The binder covers a mixed surface on gamma-glutamylaminecyclotransferase, where aromatic and aliphatic side chains lie among charged ones on helices, strands and loops. It is a 93-residue minibinder that meets this surface with two helices.

Target sequence: MALVFVYGTLKRGQPNHRVLRDGAHGSAAFRARGRTLEPYPLVIAGEHNIPWLLHLPGSGRLVEGEVYAVDERMLRFLDDFESCPALYQRTVLRVQLLEDRAPGAEEPPAPTAVQCFVYSRATFPPEWAQLPHHDSYDSEGPHGLRYNPRENR

Starting binder: NEEEEIEEELKMIIKILKMLIMMIHAMIRRVQRELRRSADNGGDEEEEERNQRMLEMLFMIDEELIFLLIYYNSEYREHKRRRREQEENRRRQ

Predicted starting complex, target first:
């Protein structure tokens, strides 16, 4: 089993989440919400309005997302789904796990950090790093840049 | 059959686009190294301008190839999804 951090269209409630639920691809089990320990630029770029985590650790914002435990079959599928290494590269980062707690709940335990695979973009025009940096992605969010691959038509 | 031919054509287009993107990325990295080398050594201004224009052109090509790859990935996945649904429906009969 491997840990994968997803920050974009694969998150729950986002356009491609069903990919993780499809048993034909392998298995993926939700573990926690998470936030990157180091900042990264998360931008929405290109004519398809795709979210990109740019491989510039130390720049941008701490990025929120979700951590999944995936089997090797799902990991191989995700590499193909993300068109690695042409579109995204699979790299490693550290993620602080977040718990959702009811108001008035007992003080949470000390934060846990884990290493996760992530799909990020290493080769990009310098202009992309100057686009607005987000700390979280929602395809229906206030940025107004709707995710539009032809697969949604 | 036709459905299998369409699927194989989409796979071939995607494979070609991935190869082209990787070639463009290799060229981008080479030009970026040349620009860094020139900056470190007090480089020729004319050469730096040529390399900068080349880099801009390579990124424009990369963006067009990425657009196409995302489009054909979407077409391929939709085609595969439809075929799976058709096959599952036949098995339930």
């Amino acid at each position: 089993m491997a840990l994968v951090f997803v920050y974009g269209t694969l998150k729950r409630g986002q356009p491609n989440h069903r990919v993780l639920r499809d048993g034909a691809h392998g298995s993926a089990a939700f573990r926690a919400r998470g936030r990157t320990l180091e900042p990264y630029p998360l931008v929405i770029a290109g004519e398809h309005n795709i979210p990109w985590l740019l491989h510039l650790p130390g720049s941008g914002r701490l990025v929120e997302g979700e951590v999944y435990a995936v089997d090797e079959r799902m990991l191989r599928f995700l590499d193909d789904f993300e068109s690695c290494p042409a579109l995204y590269q699979r790299t490693v980062l550290r993620v602080q796990l977040l718990e959702d707690r009811a108001p008035g709940a007992e003080e949470p335990p000390a934060p846990t950090a884990v290493q996760c695979f992530v799909y990020s973009r290493a080769t990009f025009p310098p202009e992309w790093a100057q686009l607005p940096h987000h700390d979280s992605y929602d395809s229906e969010g206030p940025h107004g840049l709707r995710y539009n691959p032809r697969e949604n038509r | 059959n036709e459905e299998e031919e369409i699927e194989e054509e989409l796979k071939m287009i995607i494979k070609i686009l991935k190869m082209l993107i990787m070639m463009i990325h290799a060229m981008i990295r080479r030009v970026q190294r040349e620009l860094r080398r020139s900056a470190d050594n007090g480089g020729d201004e004319e050469e730096e301008e040529r390399n900068q224009r080349m880099l801009e052109m390579l990124f424009m090509i990369d963006e067009e190839l990425i657009f196409l790859l995302i489009y054909y990935n979407s077409e391929y996945r939709e085609h595969k999804r439809r075929r799976r649904e058709q096959e599952e429906n036949r098995r339930r009969q």

Every structure and outcome here comes from computation, and no affinity has been measured. Each round mutates the binder and compares it with the incumbent, the best design so far.

What happens with I21Q, H25K and Y71F together? On the binder's first helix, I21 rests on target A86, while H25 hydrogen-bonds to target R121 and touches T123. On the second, Y71 lies against target R150.

Result: Predicted binding is far weaker, and the binder cannot be placed with confidence. A lysine facing target R121 might be repelled, but the blame cannot be assigned.

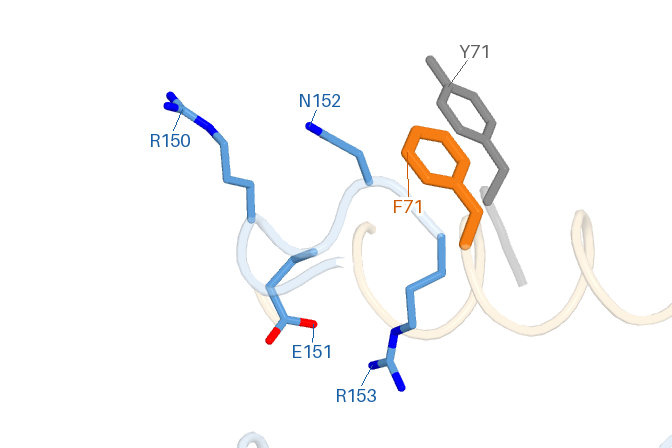
Y71F beside target R150, E151, N152 and R153, with the old side chain gray, the new one orange and target residues blue. These views use one predicted model apiece and draw its polar contacts as dashes; the text follows the consensus of the predictions, so the two can differ.

How about I66Q, S74A and R77H, all on the second helix? I66 sits against target W52, L87 and R121, and S74 touches target R150. R77 leans on target F81 and hydrogen-bonds to its backbone.

Result: A large predicted loss, again without a reliable placement. A polar glutamine may suit the greasy W52 and L87 poorly, though it is not tested alone.

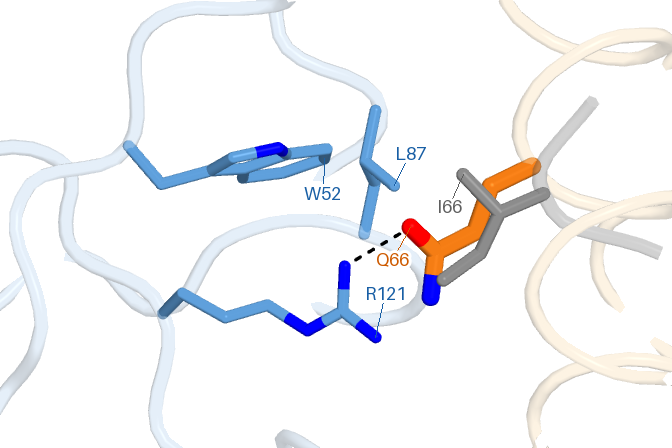
I66Q with target W52, L87 and R121.

Does R84K matter? Far along the second helix, R84 forms a salt bridge with target D22.

Result: Predicted binding is essentially unchanged, and the incumbent stays. Lysine finds no lasting partner, so the bridge seems dispensable.

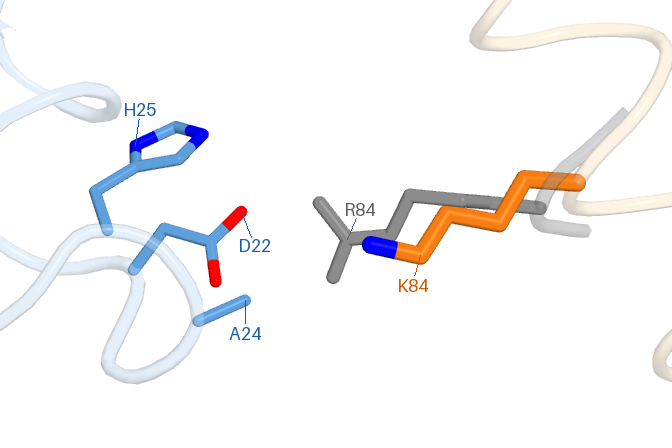
R84K near target D22, A24 and H25.

What do R29N, E63I and L69F do? R29, on the first helix, has no stable target contact. On the second, E63 touches target P125 and L69 touches target L87.

Result: The trio is expected to reduce affinity greatly. N29 stays unengaged, I63 moves to target W128, and F69 reaches target S83 as well as L87. Binder F67 loses its backbone hydrogen bond to target H48. Perhaps the bulkier ring shifts the helix, but any of the mutations could contribute.

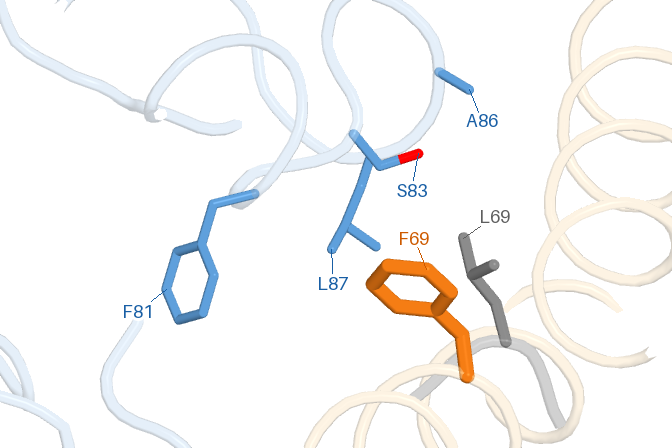
L69F with target F81, S83, A86 and L87.

What about F67P, within the second helix? F67 lies against target loop residues E47 and H48, with a backbone hydrogen bond to H48.

Result: No real change is predicted, so the incumbent stands. Although proline often strains helices, it keeps the E47 contact and the backbone bond, giving up the packing against H48. The aromatic ring appears unnecessary.

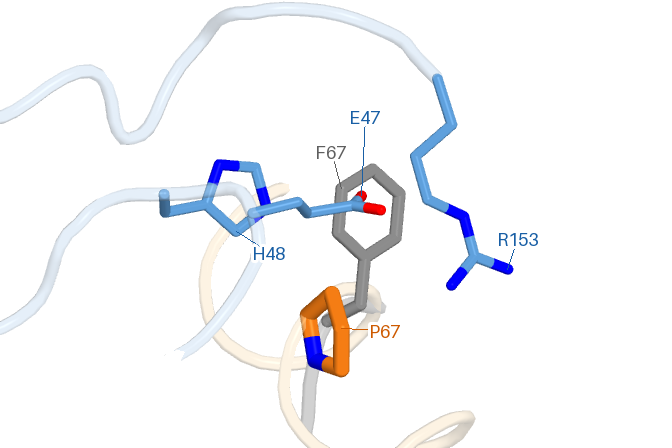
F67P beside target E47, H48 and R153.

How do K18T, M22I and L69M fare? K18, on the first helix, forms a salt bridge with target D80 and touches S83 and A86. M22 covers target P85 and A86, and L69 meets target L87.

Result: The set is expected to hurt. T18 only grazes target A86, I22 keeps just P85, and M69 still meets L87. The lost bridge is a plausible cause, since threonine is short and uncharged, but it is not isolated.

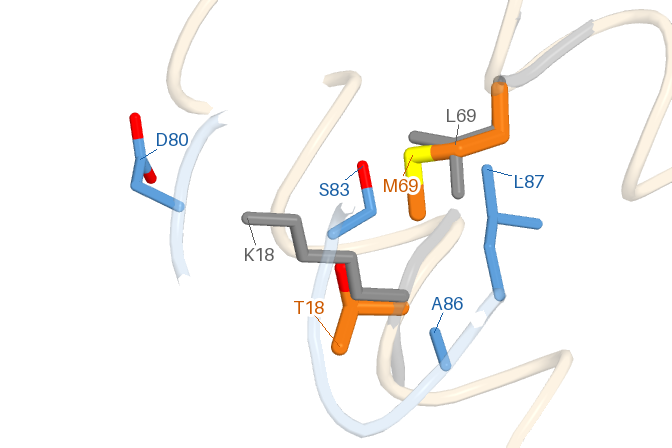
L69M and K18T with target D80, S83, A86 and L87.

What follows from I70N? Midway along the second helix, I70 nestles among target H48, I50, L87 and P149.

Result: Predicted affinity falls sharply. Asparagine merely brushes target I50, L87 and R150, while binder residues 66, 67 and 69 also lose contacts. This largely nonpolar hollow probably needs a hydrophobic side chain, which in turn seats its neighbours.

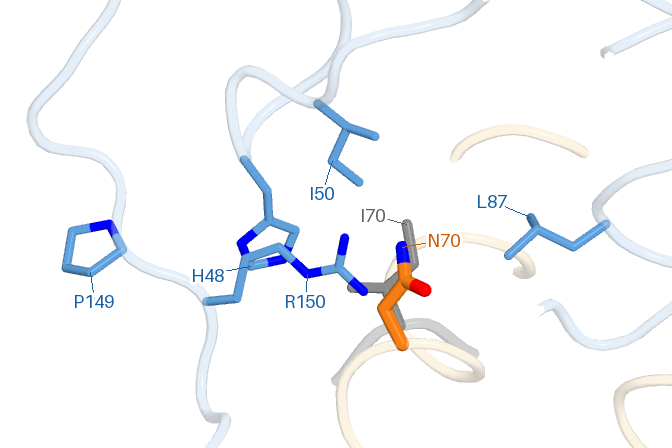
I70N among target H48, I50, L87, P149 and R150.

And R77S? Binder R77 lies on the target's helical residue F81 and hydrogen-bonds to its backbone.

Result: This is expected to hurt badly. Serine makes no persistent contact, and binder F67 loses its backbone bond to target H48. Serine is probably too short to reach F81 and steady this stretch of helix.

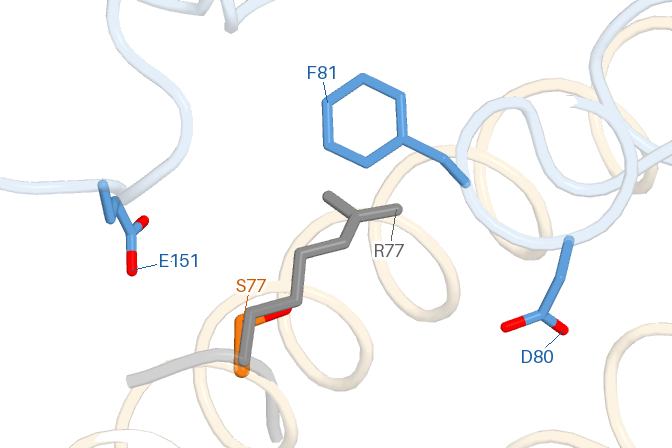
R77S near target D80, F81 and E151.

What does F67D do? Binder F67 still rests on target E47 and H48, with its backbone bond to H48.

Result: A predicted gain, and D67 joins the incumbent. Aspartate keeps those contacts and adds a hydrogen bond to the backbone of target E47, while binder E78 now touches target R150. The added bond may outweigh the repulsion from E47's own negative charge.

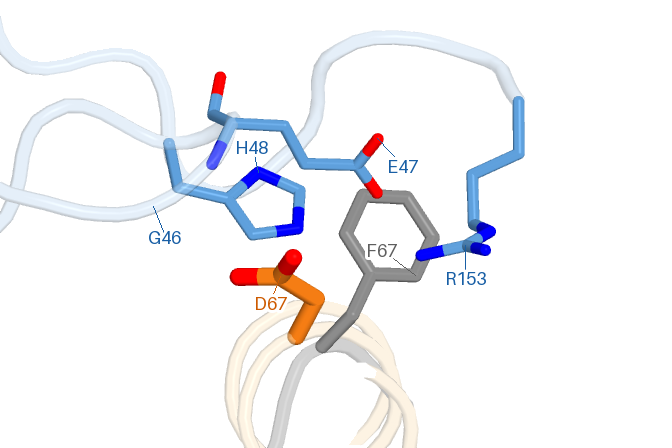
F67D with target G46, E47, H48 and R153.

How do K18R, H25D and R77H act together? K18 pairs with target D80 beside S83 and A86, H25 bonds to target R121 and touches T123, and R77 holds target F81.

Result: They are expected to enhance affinity, and all three are carried forward. Binder R18 keeps the salt bridge and adds hydrogen bonds to target S83 and the D80 backbone. D25 forms a salt bridge with target R121, and H77 lies against target F77 and F81. Binder N73 now bonds to the F81 backbone, and binder E78 pairs with target R18. Better charge pairing and ring packing could both help, so credit stays with the group. R77H also appeared in the second round, which suggests that loss came from its companions or their combination.

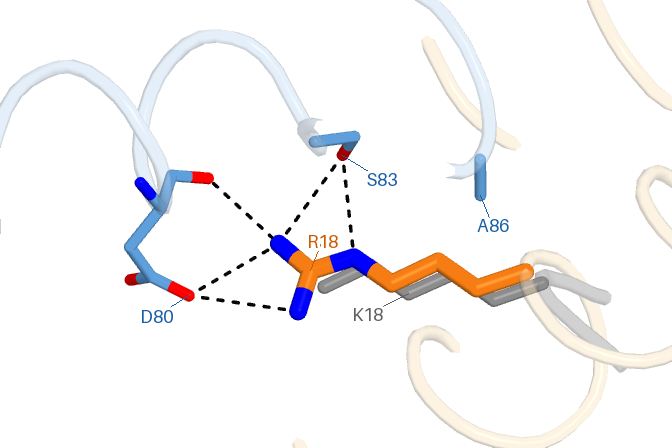
K18R with target D80, S83 and A86.

What changes with H77W? Binder H77 rests against the rings of target F77 and F81.

Result: Predicted binding holds level, and H77 stays. Tryptophan touches both rings and target D80, while binder N73 switches its hydrogen bond from the target's F81 backbone to S83. The site seems to accept a larger ring without rewarding it.

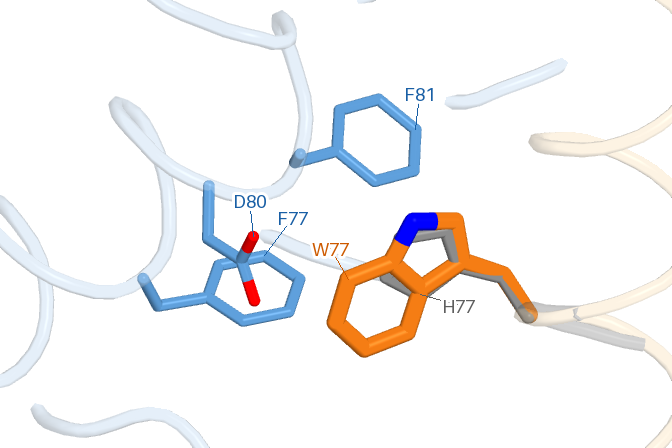
H77W beside target F77, D80 and F81.

What about D25H, Y71S and R84D? D25 pairs with target R121 and touches T123, Y71 leans on target R150, and R84 bridges to target D22 beside A24.

Result: Predicted binding is weaker. Binder H25 offers a hydrogen bond in place of the salt bridge, S71 only skims target H48 and P149, and D84 is disengaged. Binder E75 also loses a salt bridge to target R150. Since the bridge at 84 seemed dispensable earlier, positions 25 and 71 are likelier causes, though an acid near target D22 could add a penalty.

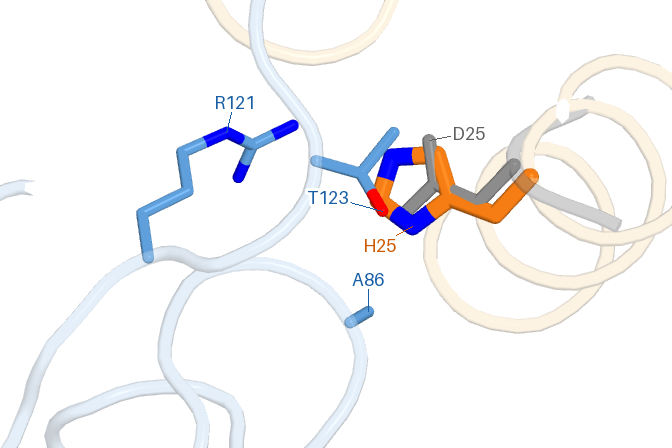
D25H with target A86, R121 and T123.

Where do E63L, H77Y and R81W lead? E63 touches target P125, H77 meets target F77 and F81, and binder R81, on the second helix, sits against the like-charged target R18.

Result: Neither gain nor loss is predicted, and the incumbent remains. L63 adds target W128, Y77 adds a hydrogen bond to target D80, and W81 spreads over target R18, V19 and H25. The contacts do not explain why these additions bring no benefit.

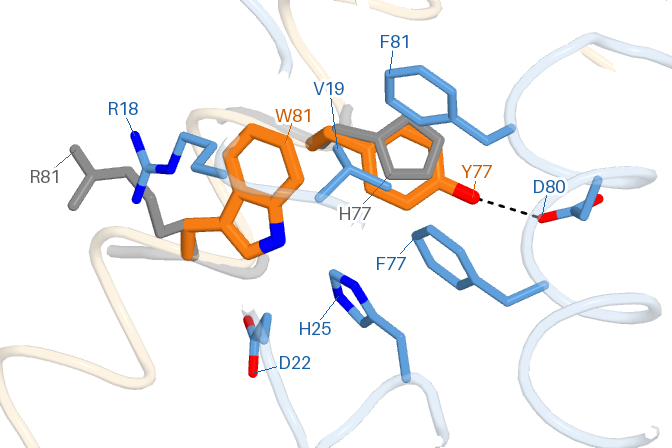
H77Y and R81W with target R18, V19, D22, H25, F77, D80 and F81.

What does the charge reversal R29E do? Binder R29 makes only glancing contact with target T123.

Result: Expected affinity is about the same, and R29 is retained. Glutamate has no regular partner, so this position probably lies too far out for its charge to matter.

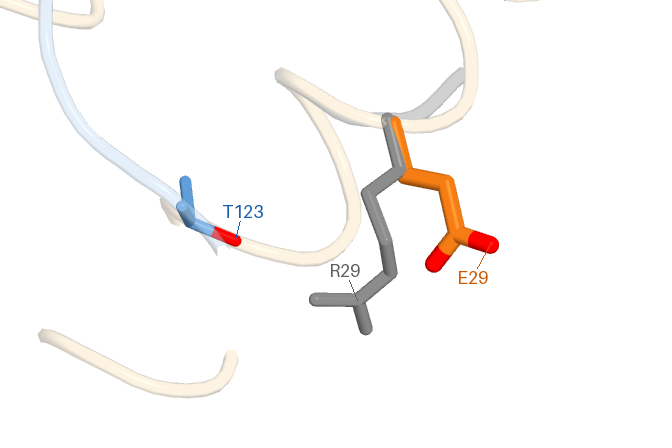
R29E near target T123.

And D62L? On the second helix, D62 forms a salt bridge with target R121.

Result: The prediction hardly moves, leaving the incumbent in place. Leucine touches target T123, and binder I66 regains contact with R121. That packing may offset the lost bridge, especially with binder D25 available to pair with the arginine.

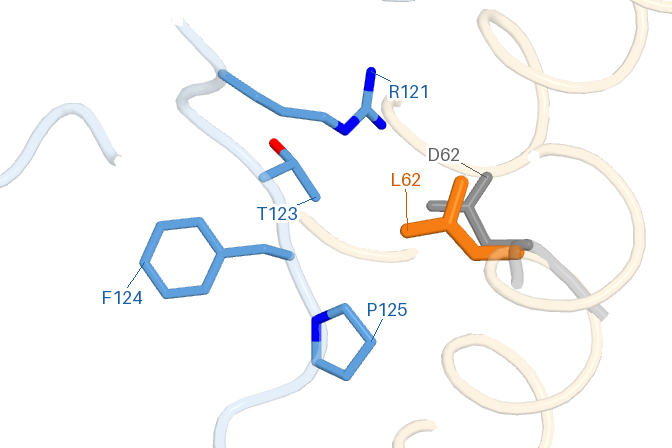
D62L with target R121, T123, F124 and P125.

The best design carries K18R, H25D, F67D and R77H. Its modelled interface is confident, and its predicted binding is far stronger than that of the starting binder.

Final binder: NEEEEIEEELKMIIKILRMLIMMIDAMIRRVQRELRRSADNGGDEEEEERNQRMLEMLFMIDEELIDLLIYYNSEYHEHKRRRREQEENRRRQ

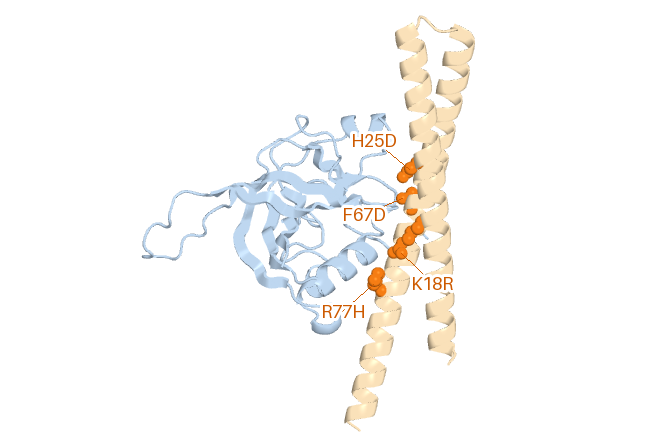
The final complex, with the target pale blue, the binder pale orange and side chains that differ from the start as orange spheres.

So what does this target want? The predictions favor a hydrophobic centre on the second helix, above all I70 against target H48, I50 and P149. I66 and L69 lie alongside on target L87, though neither is tested alone. Position 77 needs enough reach to cover target F81: arginine, histidine, tryptophan and tyrosine all do so. At 67, aspartate bonding to the target's E47 backbone is preferred to phenylalanine or proline.

On the first helix, the predictions favor arginine at 18 facing target D80 and S83, and aspartate at 25 facing target R121, with evidence only from combined mutations. Positions 29, 62 and 84 tolerate the single changes tried, and added hydrophobic bulk at 63 and 81 brings no evident benefit. The clearest things to avoid are a polar residue such as asparagine at 70 and a short one such as serine at 77.